The target is a bacterial protein-tyrosine-phosphatase.

Target sequence: MNYSILFICTGNICRSPMAEGLFQKITEDDEASFDVRSAGVATGGGQGPSKYTLDILKEEGIDLSSNKSQFLDRELIDWASHIFTMSASHLYTVNKMFPDVAEKTFLVTEFCDNELITRQDVPDPYGGNRNEYEHTRDLLNESLPSLVNFIKTNI

Starting nanobody (both chains numbered sequentially): QVQLQESGGGLVQAGGSLRLSCAASGRGDLLRAIGWYRQAPGKERELVATIYGGAIPKYADSVRGRFTIARDNAKNTVYLQMNSLNPEDTAVYYCNAYRFDYWEPRFVFYWGQGTQVTVSS

Modelled complex:
């Protein structure tokens, strides 16, 4: 099975590149093929991920230094089999921009087993210190494995 | 806009079985998840089982292997098959569901009135 996974945040430099990298890592040995990208709902594009996002990913064995931010467009929407947003506000925005994809668009924490995290926004670490980015990583690490199970059982 | 109606509760001896059902009326087609919580006397309400739009069931550890949840999307109805019941399963069982509200971006939760399950020793 081939899956096309798209992660969404605002600027595509902090949260969604981190989700992209972490998801690639946890799925690299899976029997199914996962093609993973990320995008932003408010970006001019062409920017690399933030320093702390790159540093944290590198410590996890993931190099996204060549990634560039991109604006969410129809091509990406049509390419994606599943779209995961960092916040309820992003979920709203994506469905307003592209009403036809509501059935494949979800909050990244929606299926998490941890009741303190499930259906919560992943807070924007932009402008914060490394601890705030580590919090983002921890929320994603708790949530992303549940997405793998959801994706593979979603017919 | 959505109303949940439980049925199937009752009195059963330990080791027995019951099947609960929860029918969603109104705009039940908008529900992203539907499932069951329970509340025993003097305790907080706790998750029993839920099933998501992707058909992945999730179970509390205390019921795994004994309870099975299934969804009939055509009827917007969820069933909870409860086997190997013991007295600690005695509780009011509530149907619960949620949807995403696109006008006020948030998750909206719905609860049924509850159905009593009593397991005698």
């Amino acid at each position: 099975m081939n899956y096309s996974i798209l992660f969404i945040c605002t600027g595509n430099i902090c949260r969604s590149p981190m989700a992209e990298g972490l998801f690639q890592k946890i799925t690299e040995d899976d029997e199914a093929s996962f093609d993973v990208r990320s995008a932003g709902v408010a970006t001019g594009g062409g920017q690399g991920p933030s320093k702390y996002t790159l540093d944290i990913l590198k410590e996890e064995g993931i190099d996204l230094s060549s990634n560039k931010s991109q604006f969410l467009d129809r091509e990406l929407i049509d390419w994606a089999s599943h779209i995961f947003t960092m916040s309820a506000s992003h979920l709203y925005t994506v469905n307003k921009m592209f009403p036809d994809v509501a059935e494949k668009t979800f909050l990244v924490t929606e299926f998490c087993d941890n009741e303190l995290i499930t259906r919560q926004d992943v807070p924007d670490p932009y402008g914060g210190n490394r601890n705030e980015y580590e919090h983002t990583r921890d929320l994603l690490n708790e949530s992303l494995p549940s997405l793998v199970n959801f994706i593979k059982t979603n017919i | 806009q959505v109303q949940l109606q439980e049925s199937g509760g009752g009195l059963v001896q330990a080791g027995g079985s019951l099947r609960l059902s929860c029918a969603a009326s109104g705009r039940g087609d908008l529900l992203r998840a539907i499932g069951w919580y329970r509340q025993a006397p003097g305790k907080e309400r706790e998750l029993v089982a839920t099933i998501y739009g992707g058909a992945i069931p999730k179970y509390a550890d205390s019921v795994r292997g004994r309870f099975t949840i299934a969804r009939d999307n055509a009827k917007n109805t969820v069933y909870l098959q409860m086997n190997s019941l013991n007295p600690e399963d005695t509780a009011v069982y509530y149907c619960n569901a949620y949807r995403f509200d696109y006008w006020e971006p948030r998750f909206v939760f719905y609860w049924g009135q509850g159905t009593q399950v009593t397991v005698s020793s």

Nothing here was measured: every structure and every effect on binding is a computed prediction.

The first variant combines Y52->Q in CDR2 with Y98->D in CDR3, and it leaves the binder's predicted hold on the target looser. In the starting design, which is the template for now, Y52 rests against target F111, while Y98 hydrogen-bonds to target E110 and lies against E110 and R119. The variant can't be placed reliably, so there are no new contacts to inspect. Both rings are gone, and an aspartate near E110 could be repelled, but the two effects can't be separated.

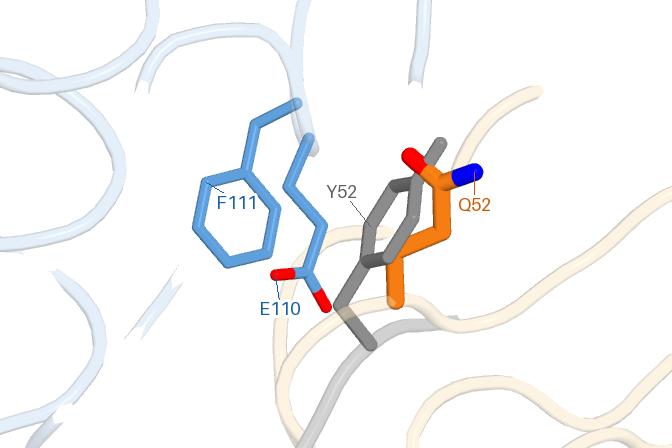
Y52->Q near target E110 and F111, with the old side chain in gray, the new one in orange and target residues in blue. Here and below, any dashes link polar atoms that lie close in one sampled model; the text counts only contacts that most of the models share.

The computed effect of F100->E in CDR3, judged against the template, is a reduction in binding. F100 sits on a helical patch made of target A88, L91 and Y92, and with glutamate no dependable pose emerges. Presumably a charged group is a poor match for this mostly nonpolar surface, since it must shed water and gets little in return.

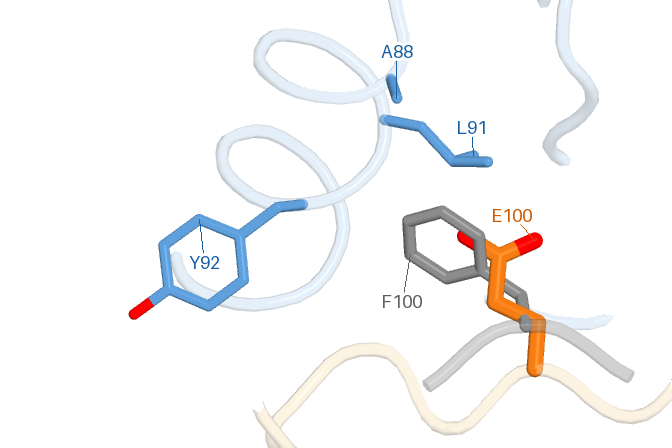
F100->E laid onto the template's pose, with target A88, L91 and Y92.

The predicted effect of G53->F in CDR2 is positive. Glycine makes no lasting contact, whereas phenylalanine reaches target E103 and the strand residue F106. The added contact may help, but so may simply replacing a flexible glycine and steadying the loop. This variant becomes the template.

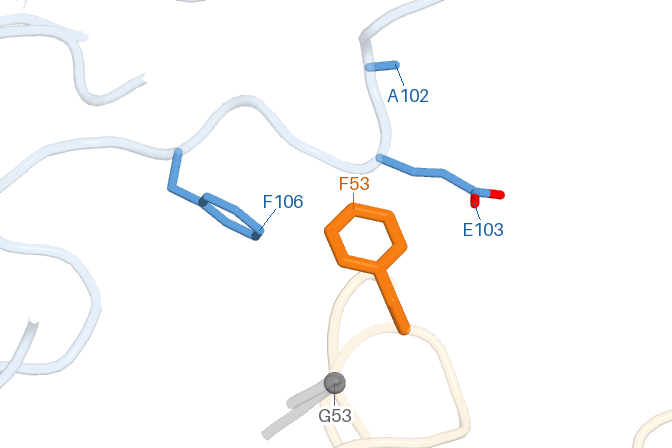
G53->F beside target A102, E103 and F106.

Should I56->T be made in CDR2, recognition of the target is expected to continue about unaltered. Isoleucine only grazes target F150 and T153, while threonine settles against both and against N154. Both side chains branch at the beta carbon, so the smaller, more polar one may be an adequate stand-in. The template keeps I56.

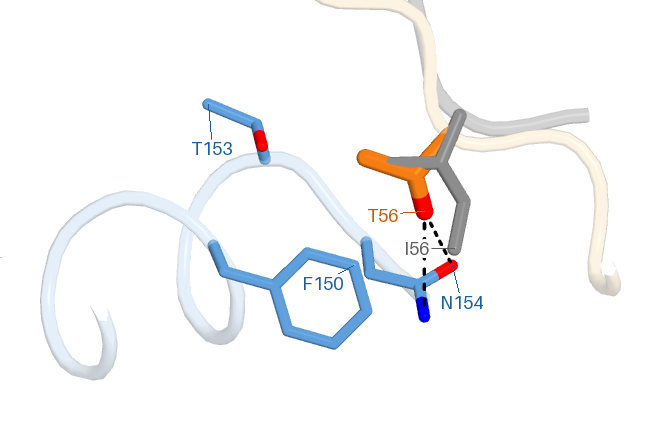
I56->T with target F150, T153 and N154.

With P105->I in CDR3, predicted affinity increases. Proline and isoleucine both touch target A88 and Y92, so the list of partners doesn't explain the gain. Isoleucine might cover that nonpolar surface better, or removing proline might let the loop relax. I105 joins F53 in the template.

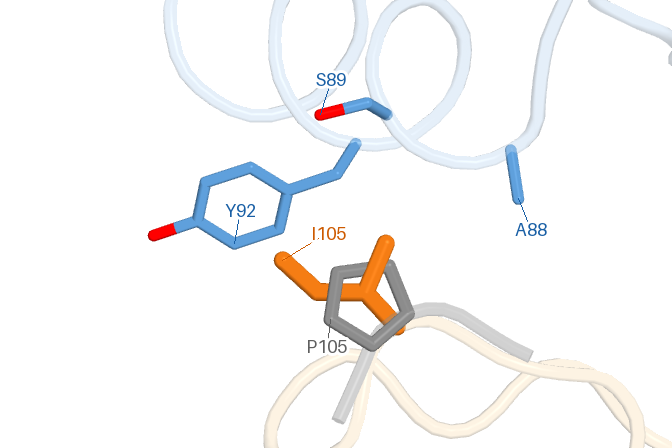
P105->I with target A88, S89 and Y92.

Trying I56->T on this updated template gives roughly the same predicted affinity. Here isoleucine leans on target T153, while threonine touches and hydrogen-bonds to target N154, and binder A55 loses its contact with target F150. It looks like an even trade, and a new hydrogen bond need not be a net gain. I56 stays.

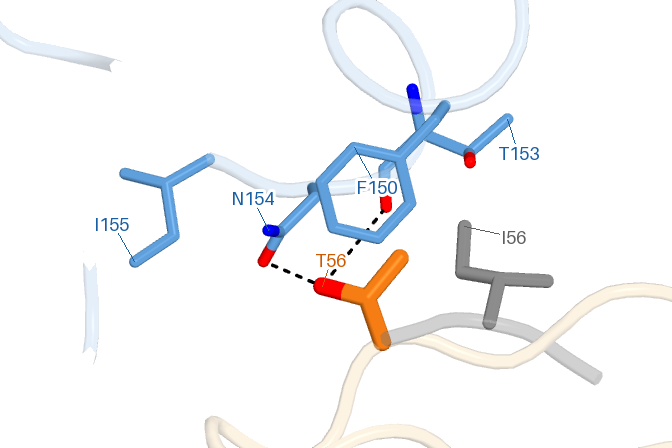
I56->T with target F150, T153, N154 and I155.

Y52->R together with F100->W leaves the modelled grip weaker than the template's. Arginine keeps the tyrosine's contact with target F111, reaches F150 and forms a salt bridge with E110. Tryptophan touches target A88, L91 and Y92, just as phenylalanine does. Elsewhere, binder A55 leaves target F150, and binder Y102 loses its hydrogen bond to target N95. The bigger side chains may be displacing their neighbours, though neither can be blamed individually. Neither is kept.

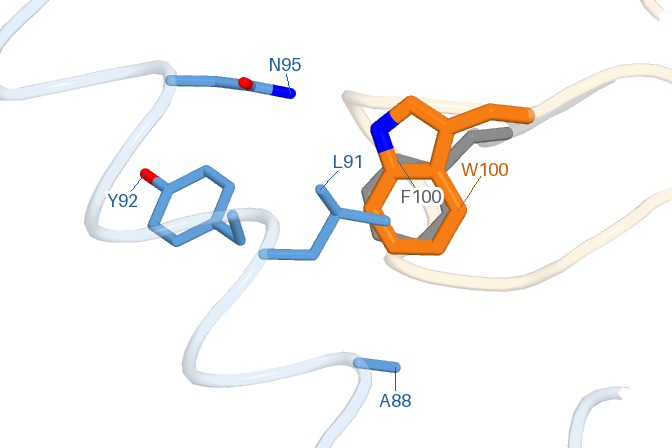
F100->W with target A88, L91, Y92 and N95.

The computed effect of F100->T plus Y102->T, both in CDR3, is a large reduction in binding. In the template, F100 covers target A88, L91 and Y92, while Y102 lies against target Y92 and N95 and hydrogen-bonds to N95. The double mutant has no trustworthy pose. Two short, polar side chains probably leave too much of this helix uncovered, and the template stands.

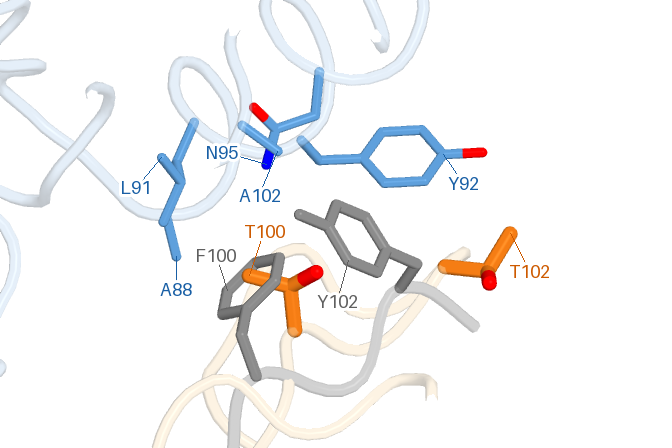
F100->T and Y102->T with target A88, L91, Y92, N95 and A102.

The predicted effect of R106->K in CDR3 is about neutral. Neither side chain makes a sustained contact with the target, and the positive charge is preserved. Binder F53 picks up a contact with target F106, to no evident benefit. R106 is retained.

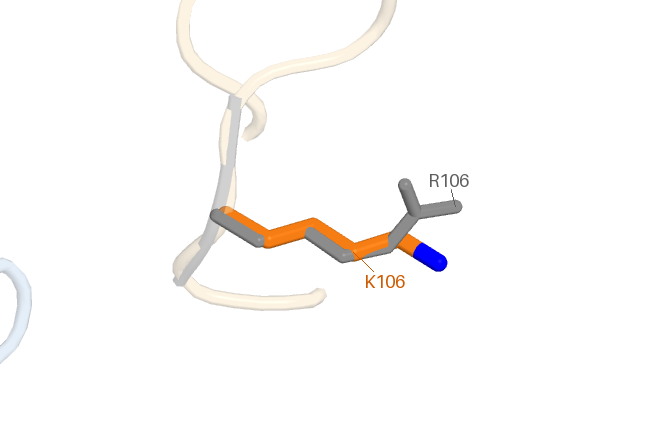
R106->K, with no target residue close enough to be drawn.

Should Y102->T be made alone, recognition is expected to stay much the same. Threonine still touches target Y92 but gives up the contact and hydrogen bond with N95. Meanwhile, target F150 swaps binder A55 for I56 as a partner. The bond to N95 therefore seems dispensable, and the large loss in the double threonine variant probably comes from F100->T, alone or through the combination. The template keeps Y102.

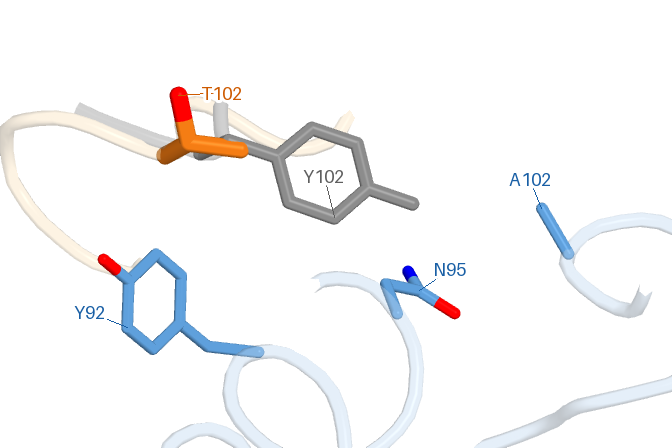
Y102->T with target Y92, N95 and A102.

With F53->Q, predicted affinity more or less stays put. Phenylalanine touches target E103 in this template, and glutamine finds no regular partner. That suggests the earlier gain at this position owes more to replacing glycine than to the aromatic ring itself. F53 remains.

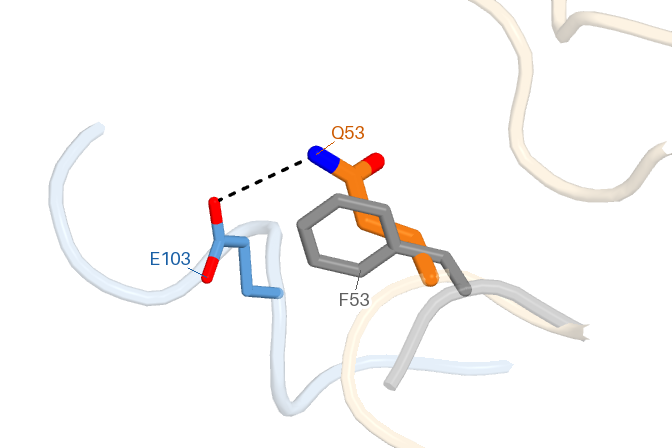
F53->Q near target E103.

The I56->P variant shows a loss in predicted affinity. Proline touches target T153 just as isoleucine does, so the contacts offer no explanation. Since threonine is tolerated here, proline's constrained backbone and missing amide hydrogen may be what disturbs CDR2. The mutation is dropped.

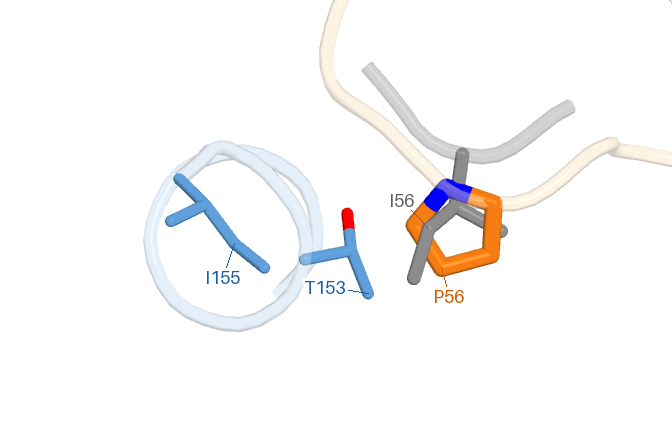
I56->P with target T153 and I155.

I56->V combined with F107->I in CDR3 leaves the binder's predicted hold far looser. In the template, I56 meets target T153, and F107 spans target L107, E110 and R119. The variant gives no convincing bound arrangement. Valine is close in shape to the tolerated threonine, so suspicion falls on position 107, where isoleucine lacks the reach and flat face of a ring. Neither mutation is carried forward.

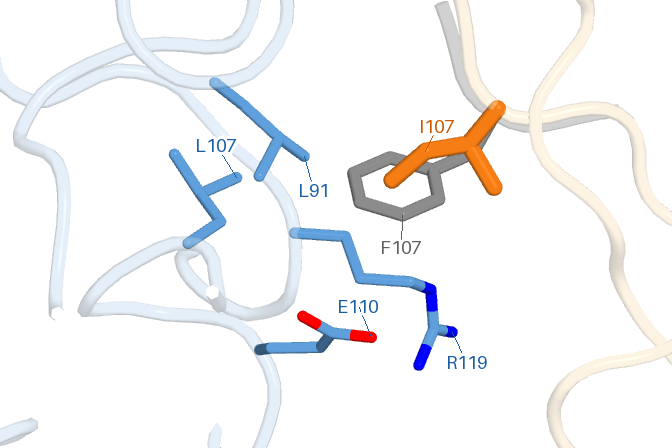
F107->I laid onto the template's pose, with target L91, L107, E110 and R119.

The computed effect of G54->T in CDR2 with F100->L, judged against the template, is a large improvement in binding. G54 only brushes target N154 and I155, whereas threonine rests on target F106, which binder F53 now touches too. Leucine keeps target L91 and Y92 but lets go of A88. Framework residue Y37 of the binder gains hydrogen bonds to target E115 and R119, while binder A55 loses target F150 and binder Y102 loses target N95.

Such scattered changes suggest that the binder reseats slightly. Replacing another glycine may steady CDR2, and leucine keeps position 100 hydrophobic, but neither mutation is tested alone, so the credit goes to the pair. Both enter the template.

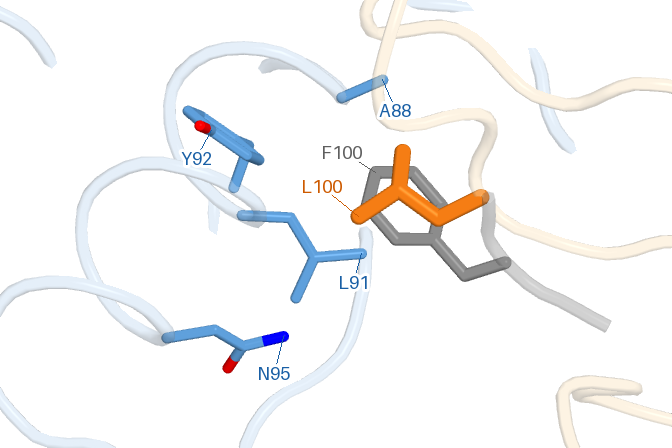
F100->L with target A88, L91, Y92 and N95.

The predicted effect of I56->T with F107->I is strongly negative. In this template, I56 contacts target F150 and T153, and F107 nestles among target L91, L107, E110 and R119. The variant can't be positioned with any confidence. I56->T is about neutral on earlier templates and F107->I has now appeared in two large losses, so losing the ring is the likelier cause, although it is never tested alone. The template is unchanged.

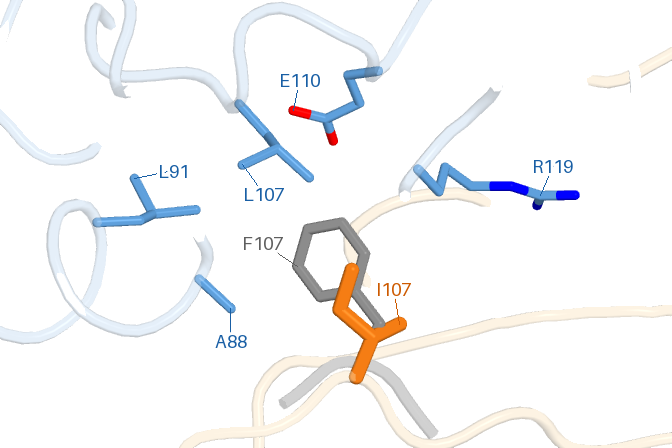
F107->I with target A88, L91, L107, E110 and R119.

The best design overall carries G53->F, G54->T, F100->L and P105->I. It is predicted to bind far better than the starting nanobody, with moderate confidence in the modelled interface.

Final sequence: QVQLQESGGGLVQAGGSLRLSCAASGRGDLLRAIGWYRQAPGKERELVATIYFTAIPKYADSVRGRFTIARDNAKNTVYLQMNSLNPEDTAVYYCNAYRLDYWEIRFVFYWGQGTQVTVSS

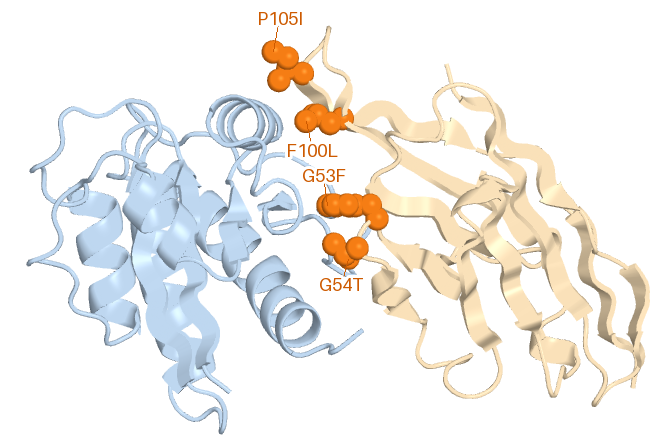
The final complex, with the target in pale blue, the binder in pale orange and side chains that differ from the start as orange spheres.

For this target, the predictions favor hydrophobic side chains against the helix bearing L91 and Y92: leucine or phenylalanine at binder position 100, and isoleucine over proline at 105. They also favor keeping binder F107 against target L107, E110 and R119. In CDR2, they favor something other than glycine at 53, isoleucine or threonine at 56, and threonine at 54 against target F106, at least when paired with L100.

Binder Y52 and Y98 look worth keeping, though they are changed only in double mutants. The modelled interface also includes salt bridges from binder R32 to target E110 and from binder K58 to target D113, plus the hydrogen bonds of binder Y37, none tested by mutation. Binder positions 102 and 106 tolerate the substitutions tried. The predictions argue against glutamate at 100 and proline at 56 and, on the weaker evidence of paired mutations, against threonine at 100, isoleucine at 107, and R52 together with W100.